# Nanobody substitutions against a Blochmannia sulfurtransferase

The target is a sulfurtransferase, or possibly one domain of it, from an unclassified Candidatus Blochmannia. The site is a mostly helical surface mixing aromatic side chains with glutamates and lysines.

Target sequence: MNKQTLKLITDSEGYLLNFNDWNEEIATLIANNDKILLKNPHWEIIYFVRSFYTKFNISPNIRLLVKKLALKYGPNKGNSIYLLRLFQNNEIAREIAKISGLPKPKKCL

Starting nanobody: EVQLQASGGGLVQAGGSLRLSCAASGSIYGLYPMAWYRQSPGKERELVAKSVGPLTDYADSVKGRFTISNDAAKNTVDLQMNSLKPEDTAVYYCNADDLLDFDTPLGEGGVWGQGTQVTVSS

Folding the sequences together gives this model.
């Protein structure tokens, strides 16, 4: 898949139009557009939030995401400093949702 | 519900190789983090290798010697163990984590296979 094909399946803000069209190649292209090279720590977060969306049908806000990551993987991975280092965006929850093929979060708060 | 069956254990001399296989009763590709754990007598169960999507991760003690791989066609998660040492002697368990259970720490829940004994003689 290339950048031109990606534009056909994303909205004007770069969010994937259909959750079930997502794959690892699509995630990588979206992340590269935002200057993020996906590595093992990113994939762990990505699959976690995709499972969260499958169960709850919402994109998690940063507070809830940090809490659930801390319970699942421990406090060293369940904190905003760790996530900011990985995803490099003050709107961390939105960046994670975009790369993970989730819809744009409706409320940050 | 997914059920797991581990196989491939046995007796091998130090320096040898074994391949463990974990067969699942339902589709596991891309839905469940899969992992291999091991437990030696008198010790706590420890993570050996895990896989989800393109992610693979290994305990420091097995890096470079063990390789975890998925086979979607066979619905299996395999652990190739090379350059085996007596310290690798343990019962090996496969685990399919439940990412839908967000309140249970990794390695404490999900579905577990029966153990398979690996014994490495000197």
């Amino acid at each position: 898949m290339n950048k031109q094909t990606l534009k056909l399946i994303t909205d004007s803000e770069g969010y994937l139009l259909n959750f079930n069209d997502w794959n690892e190649e699509i995630a990588t292209l979206i992340a590269n557009n935002d200057k993020i090279l996906l590595k093992n720590p990113h994939w762990e977060i990505i699959y976690f939030v995709r499972s969260f969306y499958t169960k709850f049908n919402i994109s998690p806000n940063i507070r809830l995401l940090v809490k659930k990551l801390a319970l699942k993987y421990g406090p060293n991975k369940g904190n905003s400093i760790y996530l900011l280092r990985l995803f490099q965006n003050n709107e961390i929850a939105r960046e994670i949702a975009k790369i993970s093929g989730l819809p744009k979060p409706k409320k940050c708060l | 519900e997914v059920q797991l069956q581990a196989s491939g254990g046995g007796l091998v001399q130090a320096g040898g190789s074994l391949r463990l296989s974990c067969a699942a009763s339902g589709s596991i590709y891309g839905l469940y983090p899969m992992a291999w754990y091991r437990q030696s007598p008198g010790k706590e169960r420890e993570l050996v290798a895990k896989s989800v999507g393109p992610l693979t991760d290994y305990a420091d003690s097995v890096k470079g010697r063990f390789t975890i791989s998925n086979d979607a066609a066979k619905n299996t998660v395999d652990l190739q163990m090379n350059s085996l040492k007596p310290e690798d002697t343990a019962v090996y368990y496969c685990n399919a984590d439940d990412l839908l259970d967000f309140d249970t720490p990794l390695g404490e829940g999900g579905v577990w296979g029966q153990g398979t004994q690996v014994t490495v003689s000197s």

Numbering is sequential along each chain, with no antibody scheme applied. All structures and outcomes come from computational prediction, with no assay behind them. Each variant is compared with the reference, the best design up to that point. Substituted residues are the binder's, and the partners they contact are the target's.

## L99I and T104E

In CDR3, Leu99 rests against the target's Tyr47 and Ser51, while the backbone of Thr104 hydrogen-bonds to Lys72. This variant is predicted to bind worse. It cannot be placed reliably, so contacts offer no explanation.

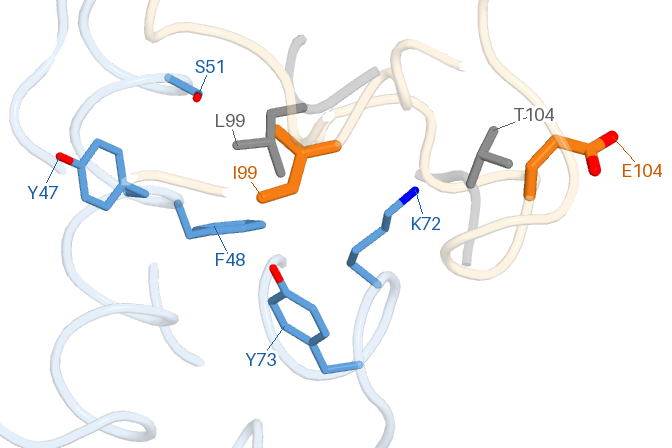
L99I and T104E near Tyr47, Ser51 and Lys72, with old side chains gray, new ones orange and target residues blue. Only one of the repeated predictions is pictured each time, with dashes for its possible hydrogen bonds; the text goes by what most predictions agree on, which may be fewer bonds.

## V52T and L100Q

Val52 in CDR2 touches the target's Tyr47. Leu100 lies against Ser51 and Lys55, with a backbone hydrogen bond to the lysine. Predicted affinity increases, and both substitutions enter the reference.

Thr52 only grazes Tyr47. Gln100 keeps the Lys55 interactions and hydrogen-bonds to the backbone of Ser51. That added bond could explain the gain, though neither change is tested alone.

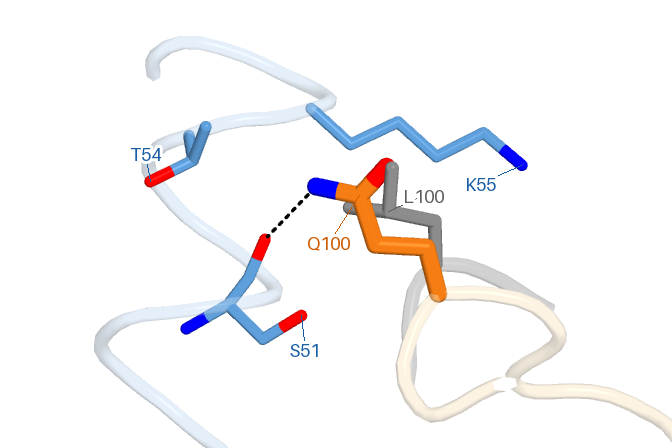
L100Q beside the target's Ser51, Thr54 and Lys55.

## L99R and T104W

Leu99 now leans on the target's Ser51, and Thr104 still bonds to Lys72 through its backbone. Predicted affinity decreases sharply. No dependable pose emerges, and the effects of the two larger side chains cannot be separated.

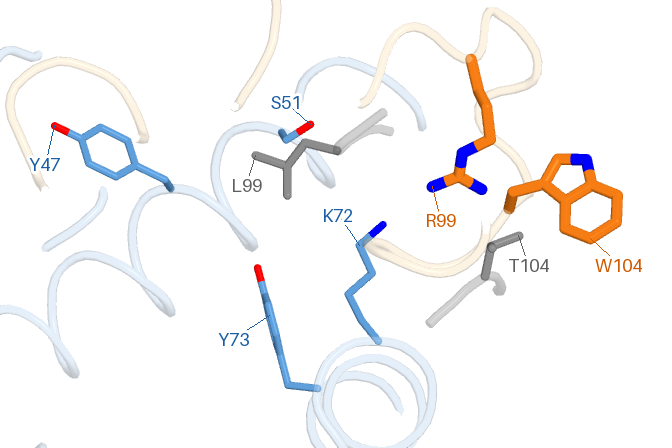
L99R and T104W overlaid on the earlier pose, near the target's Tyr47, Ser51 and Lys72.

## D97E

Asp97 forms a salt bridge with the target's Lys72. With glutamate here, the binder is predicted to bind worse. The charge is unchanged and the modelled placement is uncertain, leaving the cause open.

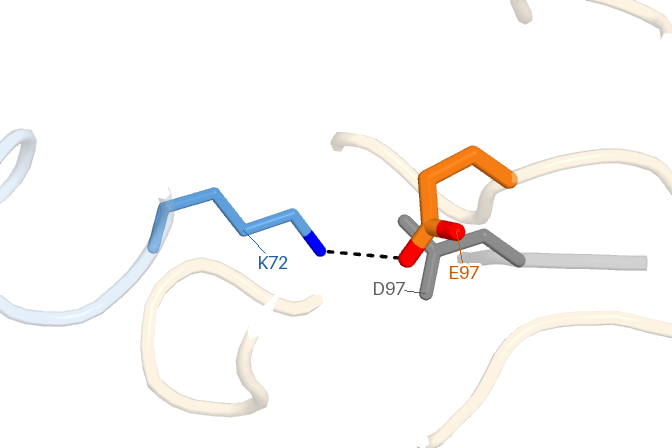
D97E beside the target's Lys72.

## P33I

Pro33 in CDR1 has no consistent partner on the target. This variant is predicted to bind much better and becomes the reference.

Ile33 reaches the target's Tyr73. Elsewhere, binder Tyr29 gains a hydrogen bond to Glu24, while binder Asp98 loses its backbone bond to Lys72. Isoleucine probably supplies a useful nonpolar surface for the ring, and removing proline may also let CDR1 settle differently.

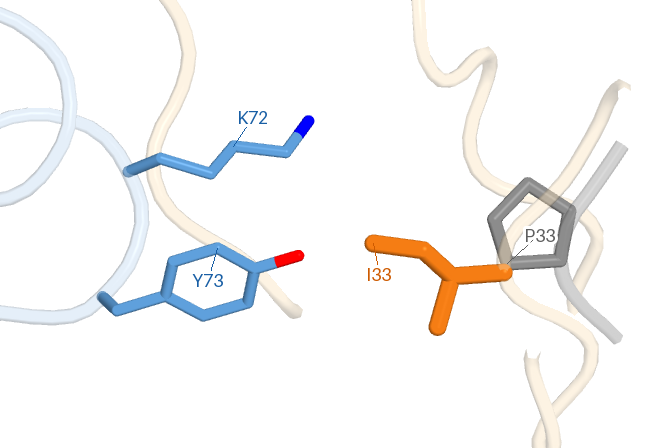
P33I with the target's Lys72 and Tyr73.

## L31S, P54I and T104S

Leu31 makes no lasting contact, Pro54 nestles among the target's Glu24, Trp43 and Tyr47, and the Thr104 backbone bonds to Lys72. A large decrease in predicted affinity follows.

Ser31 stays unengaged, Ile54 retains only Tyr47, and Ser104 just brushes Leu71 and Lys72. Binder Tyr29 loses its Glu24 bond, and Ile33 and Thr52 lose their packing on the target's tyrosines. Loosening across all three loops likely accounts for the drop.

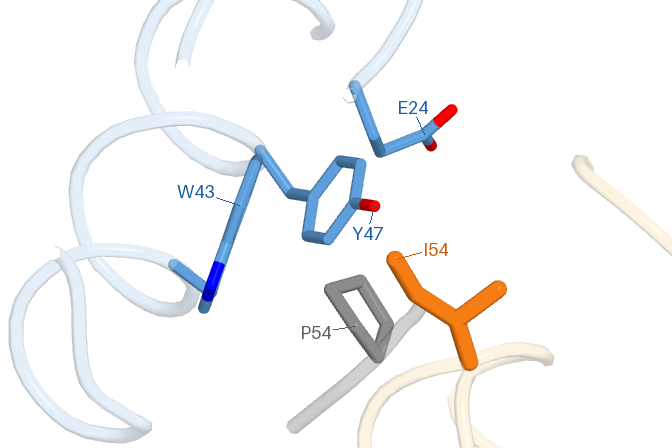
P54I among the target's Glu24, Trp43 and Tyr47.

## T52V, L55A and D97E

Thr52 sits against the target's Tyr47, Leu55 covers Asn40, Trp43 and Glu44, and Asp97 pairs with Lys72. The combination is predicted to bind better, so all three substitutions carry forward.

The restored Val52 touches Glu44 as well as Tyr47, Ala55 keeps leucine's partners, and Glu97 preserves the salt bridge. Binder Thr56 gains a hydrogen bond to Asn40, and binder Asp57 a salt bridge to Lys77. The smaller alanine may let CDR2 approach more closely, but no substitution can claim the credit. D97E alone was unfavorable in an earlier background.

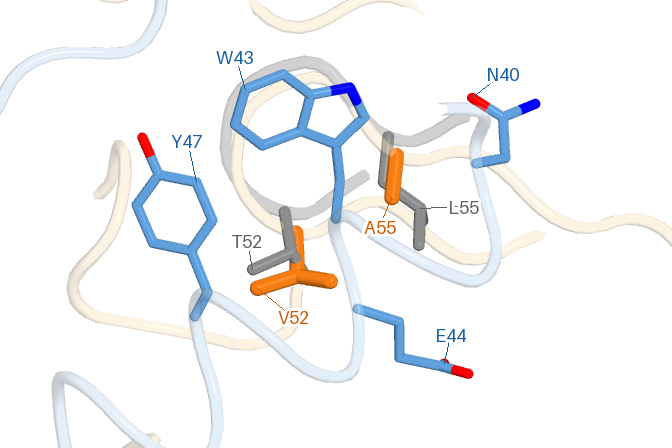
L55A and T52V facing the target's Asn40, Trp43, Glu44 and Tyr47.

## G30T and F102I

Gly30 skims the target's Tyr47 and Ser51. Phe102 is surrounded by Phe48, Ser51, Phe52, Lys55 and Phe56. Here the binder is predicted to bind much worse.

Thr30 and binder Leu99 now press on Tyr47, and the Leu99 backbone bonds to Ser51. However, Ile102 loses Ser51, binder Gln100 releases Lys55, and binder Asp57 comes near the similarly charged Glu44. Isoleucine plausibly fills this aromatic pocket less well, although G30T may contribute.

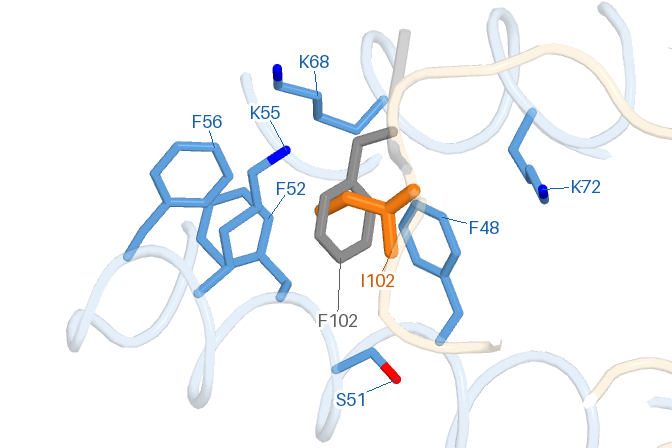
F102I with the target's Phe48, Phe52, Phe56 and neighboring residues.

## P54I and Q100Y

Pro54 contacts the target's Glu24, Trp43 and Tyr47, while Gln100 holds Lys55 through packing and a backbone bond. Predicted affinity decreases greatly.

The nanobody adopts a different pose. Ile54 has no stable partner, and Tyr100 meets Phe48 and Lys67 and bonds to the backbone of Leu64. These contacts apparently cannot replace the original fit.

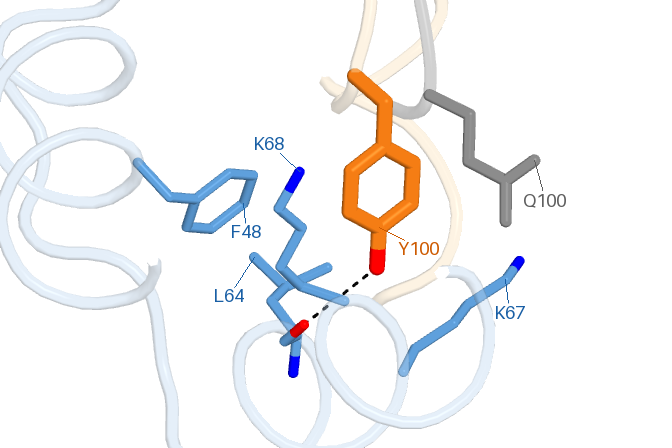
Q100Y near the target's Phe48, Leu64 and Lys67, with the old binder overlaid on the new pose.

## P54I

Only Pro54 changes, at its seat against the target's Glu24, Trp43 and Tyr47. The variant is predicted to bind far worse, and its position on the target is uncertain.

Proline's ring likely both shapes the CDR2 turn and fits against the aromatics. Losing it could be enough to explain both earlier results involving P54I.

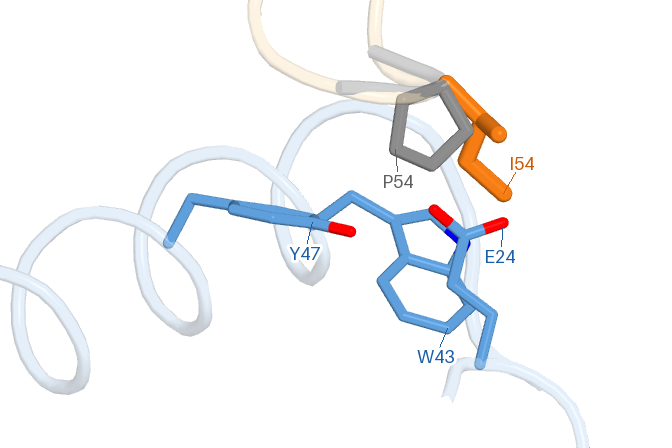
P54I overlaid on the earlier pose, with the target's Glu24, Trp43 and Tyr47.

## D101N

Asp101 uses its backbone to hydrogen-bond to the target's Lys72. Predicted affinity stays about the same, and the reference is kept. Asn101 makes the same bond, suggesting that the charge is dispensable.

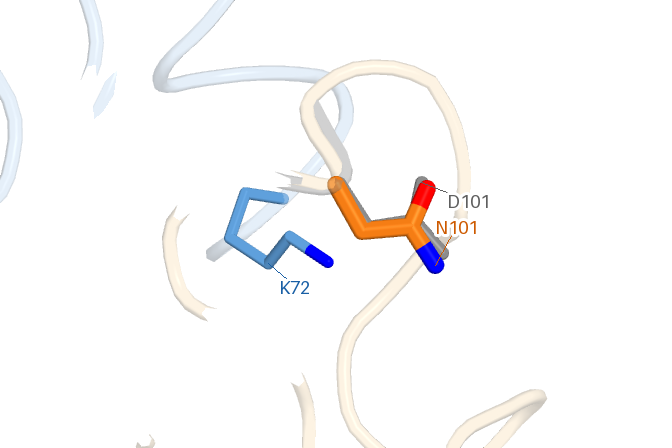
D101N beside the target's Lys72.

## P54I and A55L

Pro54 and Ala55 together cover the target's Glu24, Asn40, Trp43, Glu44 and Tyr47. Predicted affinity decreases steeply, with no trustworthy pose. P54I alone does likewise, so this says little about Leu55.

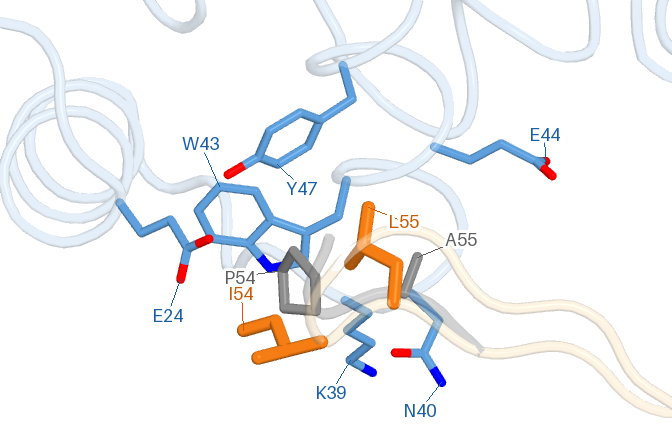
A55L and P54I overlaid on the earlier pose, around the target's Asn40, Trp43, Glu44 and Tyr47.

## Y29S, P54G and A55Y

Tyr29 lies against the target's Glu24 and hydrogen-bonds to it, while Pro54 and Ala55 share the surface around Trp43. This binder is predicted to bind much worse.

Its placement is unresolved. A shortened side chain at 29, a more flexible turn at 54 or extra bulk at 55 could each contribute.

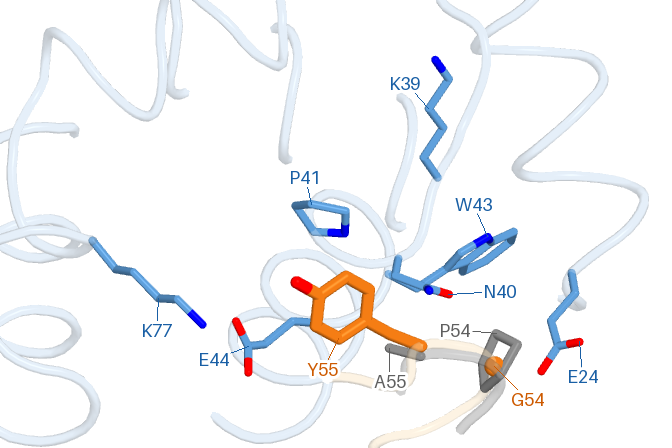
A55Y and P54G overlaid on the earlier pose, near the target's Glu24, Asn40, Trp43 and Glu44.

## D103K

Asp103 makes a salt bridge with the target's Lys68. Reversing the charge leaves predicted affinity essentially unchanged, and the reference stands.

Lys103 lightly touches Leu71, and binder Pro105 now settles against that leucine. Either the bridge contributes little or the new packing offsets its loss.

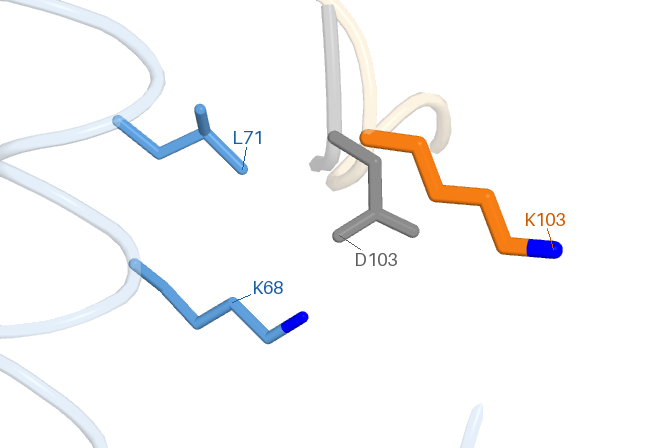
D103K with the target's Lys68 and Leu71.

## D101E

The Asp101 backbone bonds to the target's Lys72. The glutamate variant is predicted to bind about as well and is not adopted. The bond persists, as with asparagine, again suggesting that the main chain does the work.

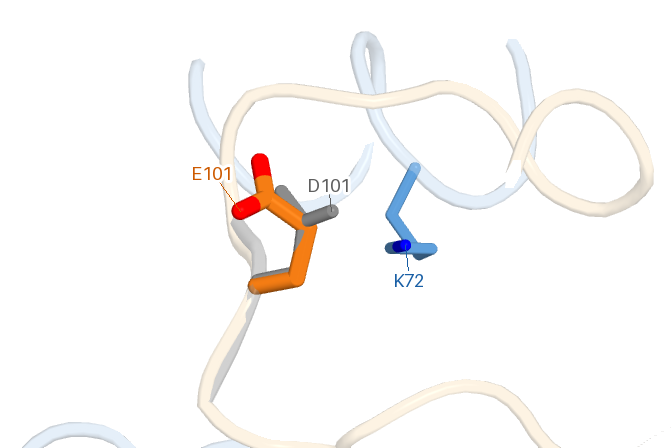
D101E next to the target's Lys72.

## A55L, L99V and F102H

Ala55 touches the target's Asn40, Trp43 and Glu44, Leu99 brushes Tyr47 and Ser51, and Phe102 occupies the phenylalanine-lined pocket. Predicted affinity decreases substantially.

The pose shifts, Val99 and His102 have no regular partners, and Leu55 loses Asn40. Binder Ile33, Val52 and Thr56 also give up contacts. Polar histidine may suit the pocket poorly, but its effect is not isolated.

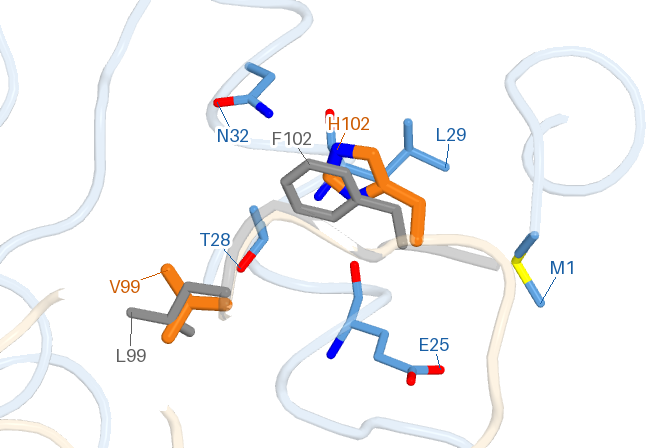
F102H and L99V with the target's Glu25, Thr28, Leu29 and Asn32, the old binder overlaid on the new pose.

## A55F, Q100A and T104F

Ala55 faces the target's Asn40, Trp43 and Glu44, Gln100 engages Lys55, and the Thr104 backbone bonds to Lys72. The variant is predicted to bind worse.

Ala100 and Phe104 preserve those interactions, Phe55 adds Pro41, and binder Leu99 packs more firmly. Yet CDR2 loses Val52's contact with Glu44, the added Thr56 bond to Asn40 and Asp57's bridge to Lys77. These all arrived alongside Ala55, so bulk at 55 may hold the loop away.

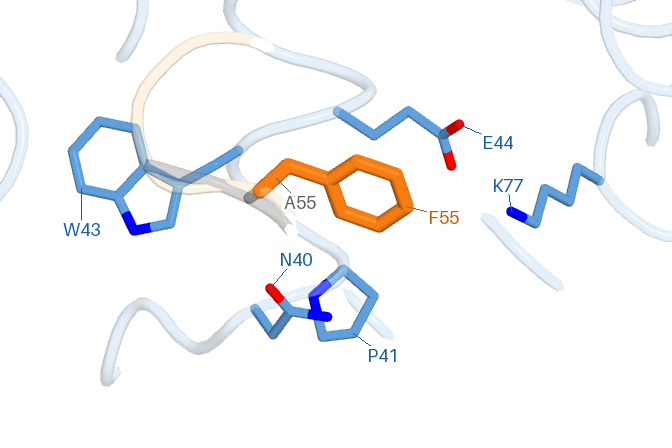
A55F against the target's Asn40, Pro41, Trp43 and Glu44.

## L99Y

Leu99 makes only glancing contact with the target's Tyr47 and Ser51. With tyrosine in its place, predicted affinity decreases.

Tyr99 lies more fully against both, but binder Val52 loses Tyr47. The ring seems to gain its contacts at CDR2's expense.

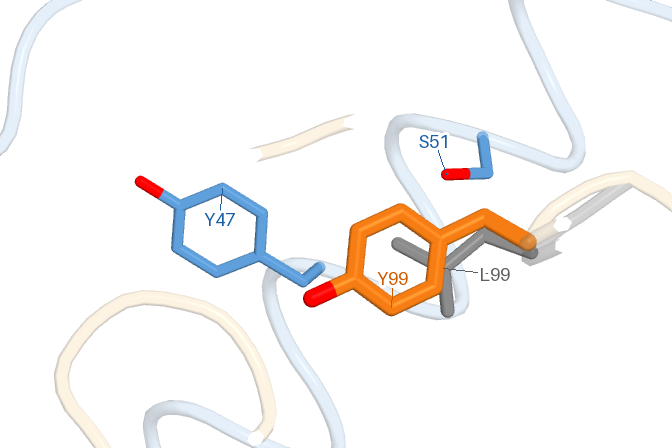
L99Y beside the target's Tyr47 and Ser51.

## The best design and what the predictions favor

The best design comes from the T52V, L55A and D97E variant, and differs from the start by P33I, L55A, D97E and L100Q. It is predicted to bind much better than the starting nanobody, with a confidently modelled interface.

Final sequence: EVQLQASGGGLVQAGGSLRLSCAASGSIYGLYIMAWYRQSPGKERELVAKSVGPATDYADSVKGRFTISNDAAKNTVDLQMNSLKPEDTAVYYCNAEDLQDFDTPLGEGGVWGQGTQVTVSS

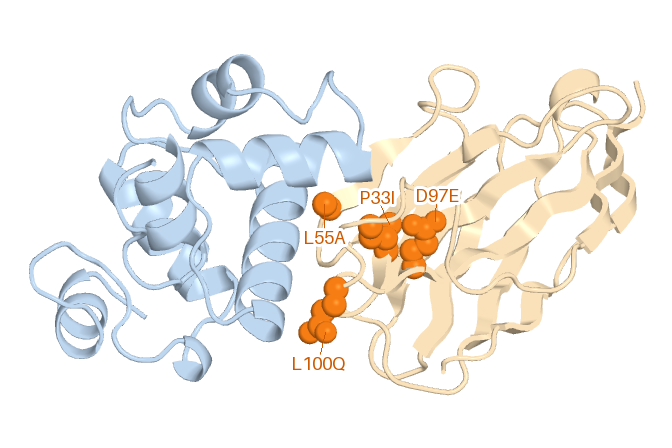
The final complex, with the target pale blue, the binder pale orange and side chains differing from the start as orange spheres.

The predictions most clearly favor two binder residues: nonpolar Ile33 against the target's Tyr73, and rigid Pro54 against Glu24, Trp43 and Tyr47. With evidence only from combined substitutions, they also favor aromatic Phe102 in the pocket of Phe48, Phe52 and Phe56, a small residue at 55, and Gln100 beside Lys55.

Around these, the favored design pairs binder Tyr29 with Glu24, Lys50 with Glu44, Asp57 with Lys77 and an acid at 97 with Lys72. The CDR3 backbone also holds Lys72, and positions 101 and 103 tolerate the polar alternatives tried. The predictions argue against replacing Pro54 or Phe102, and against bulk at 55 or 99, where extra local contact can come at the cost of CDR2's fit.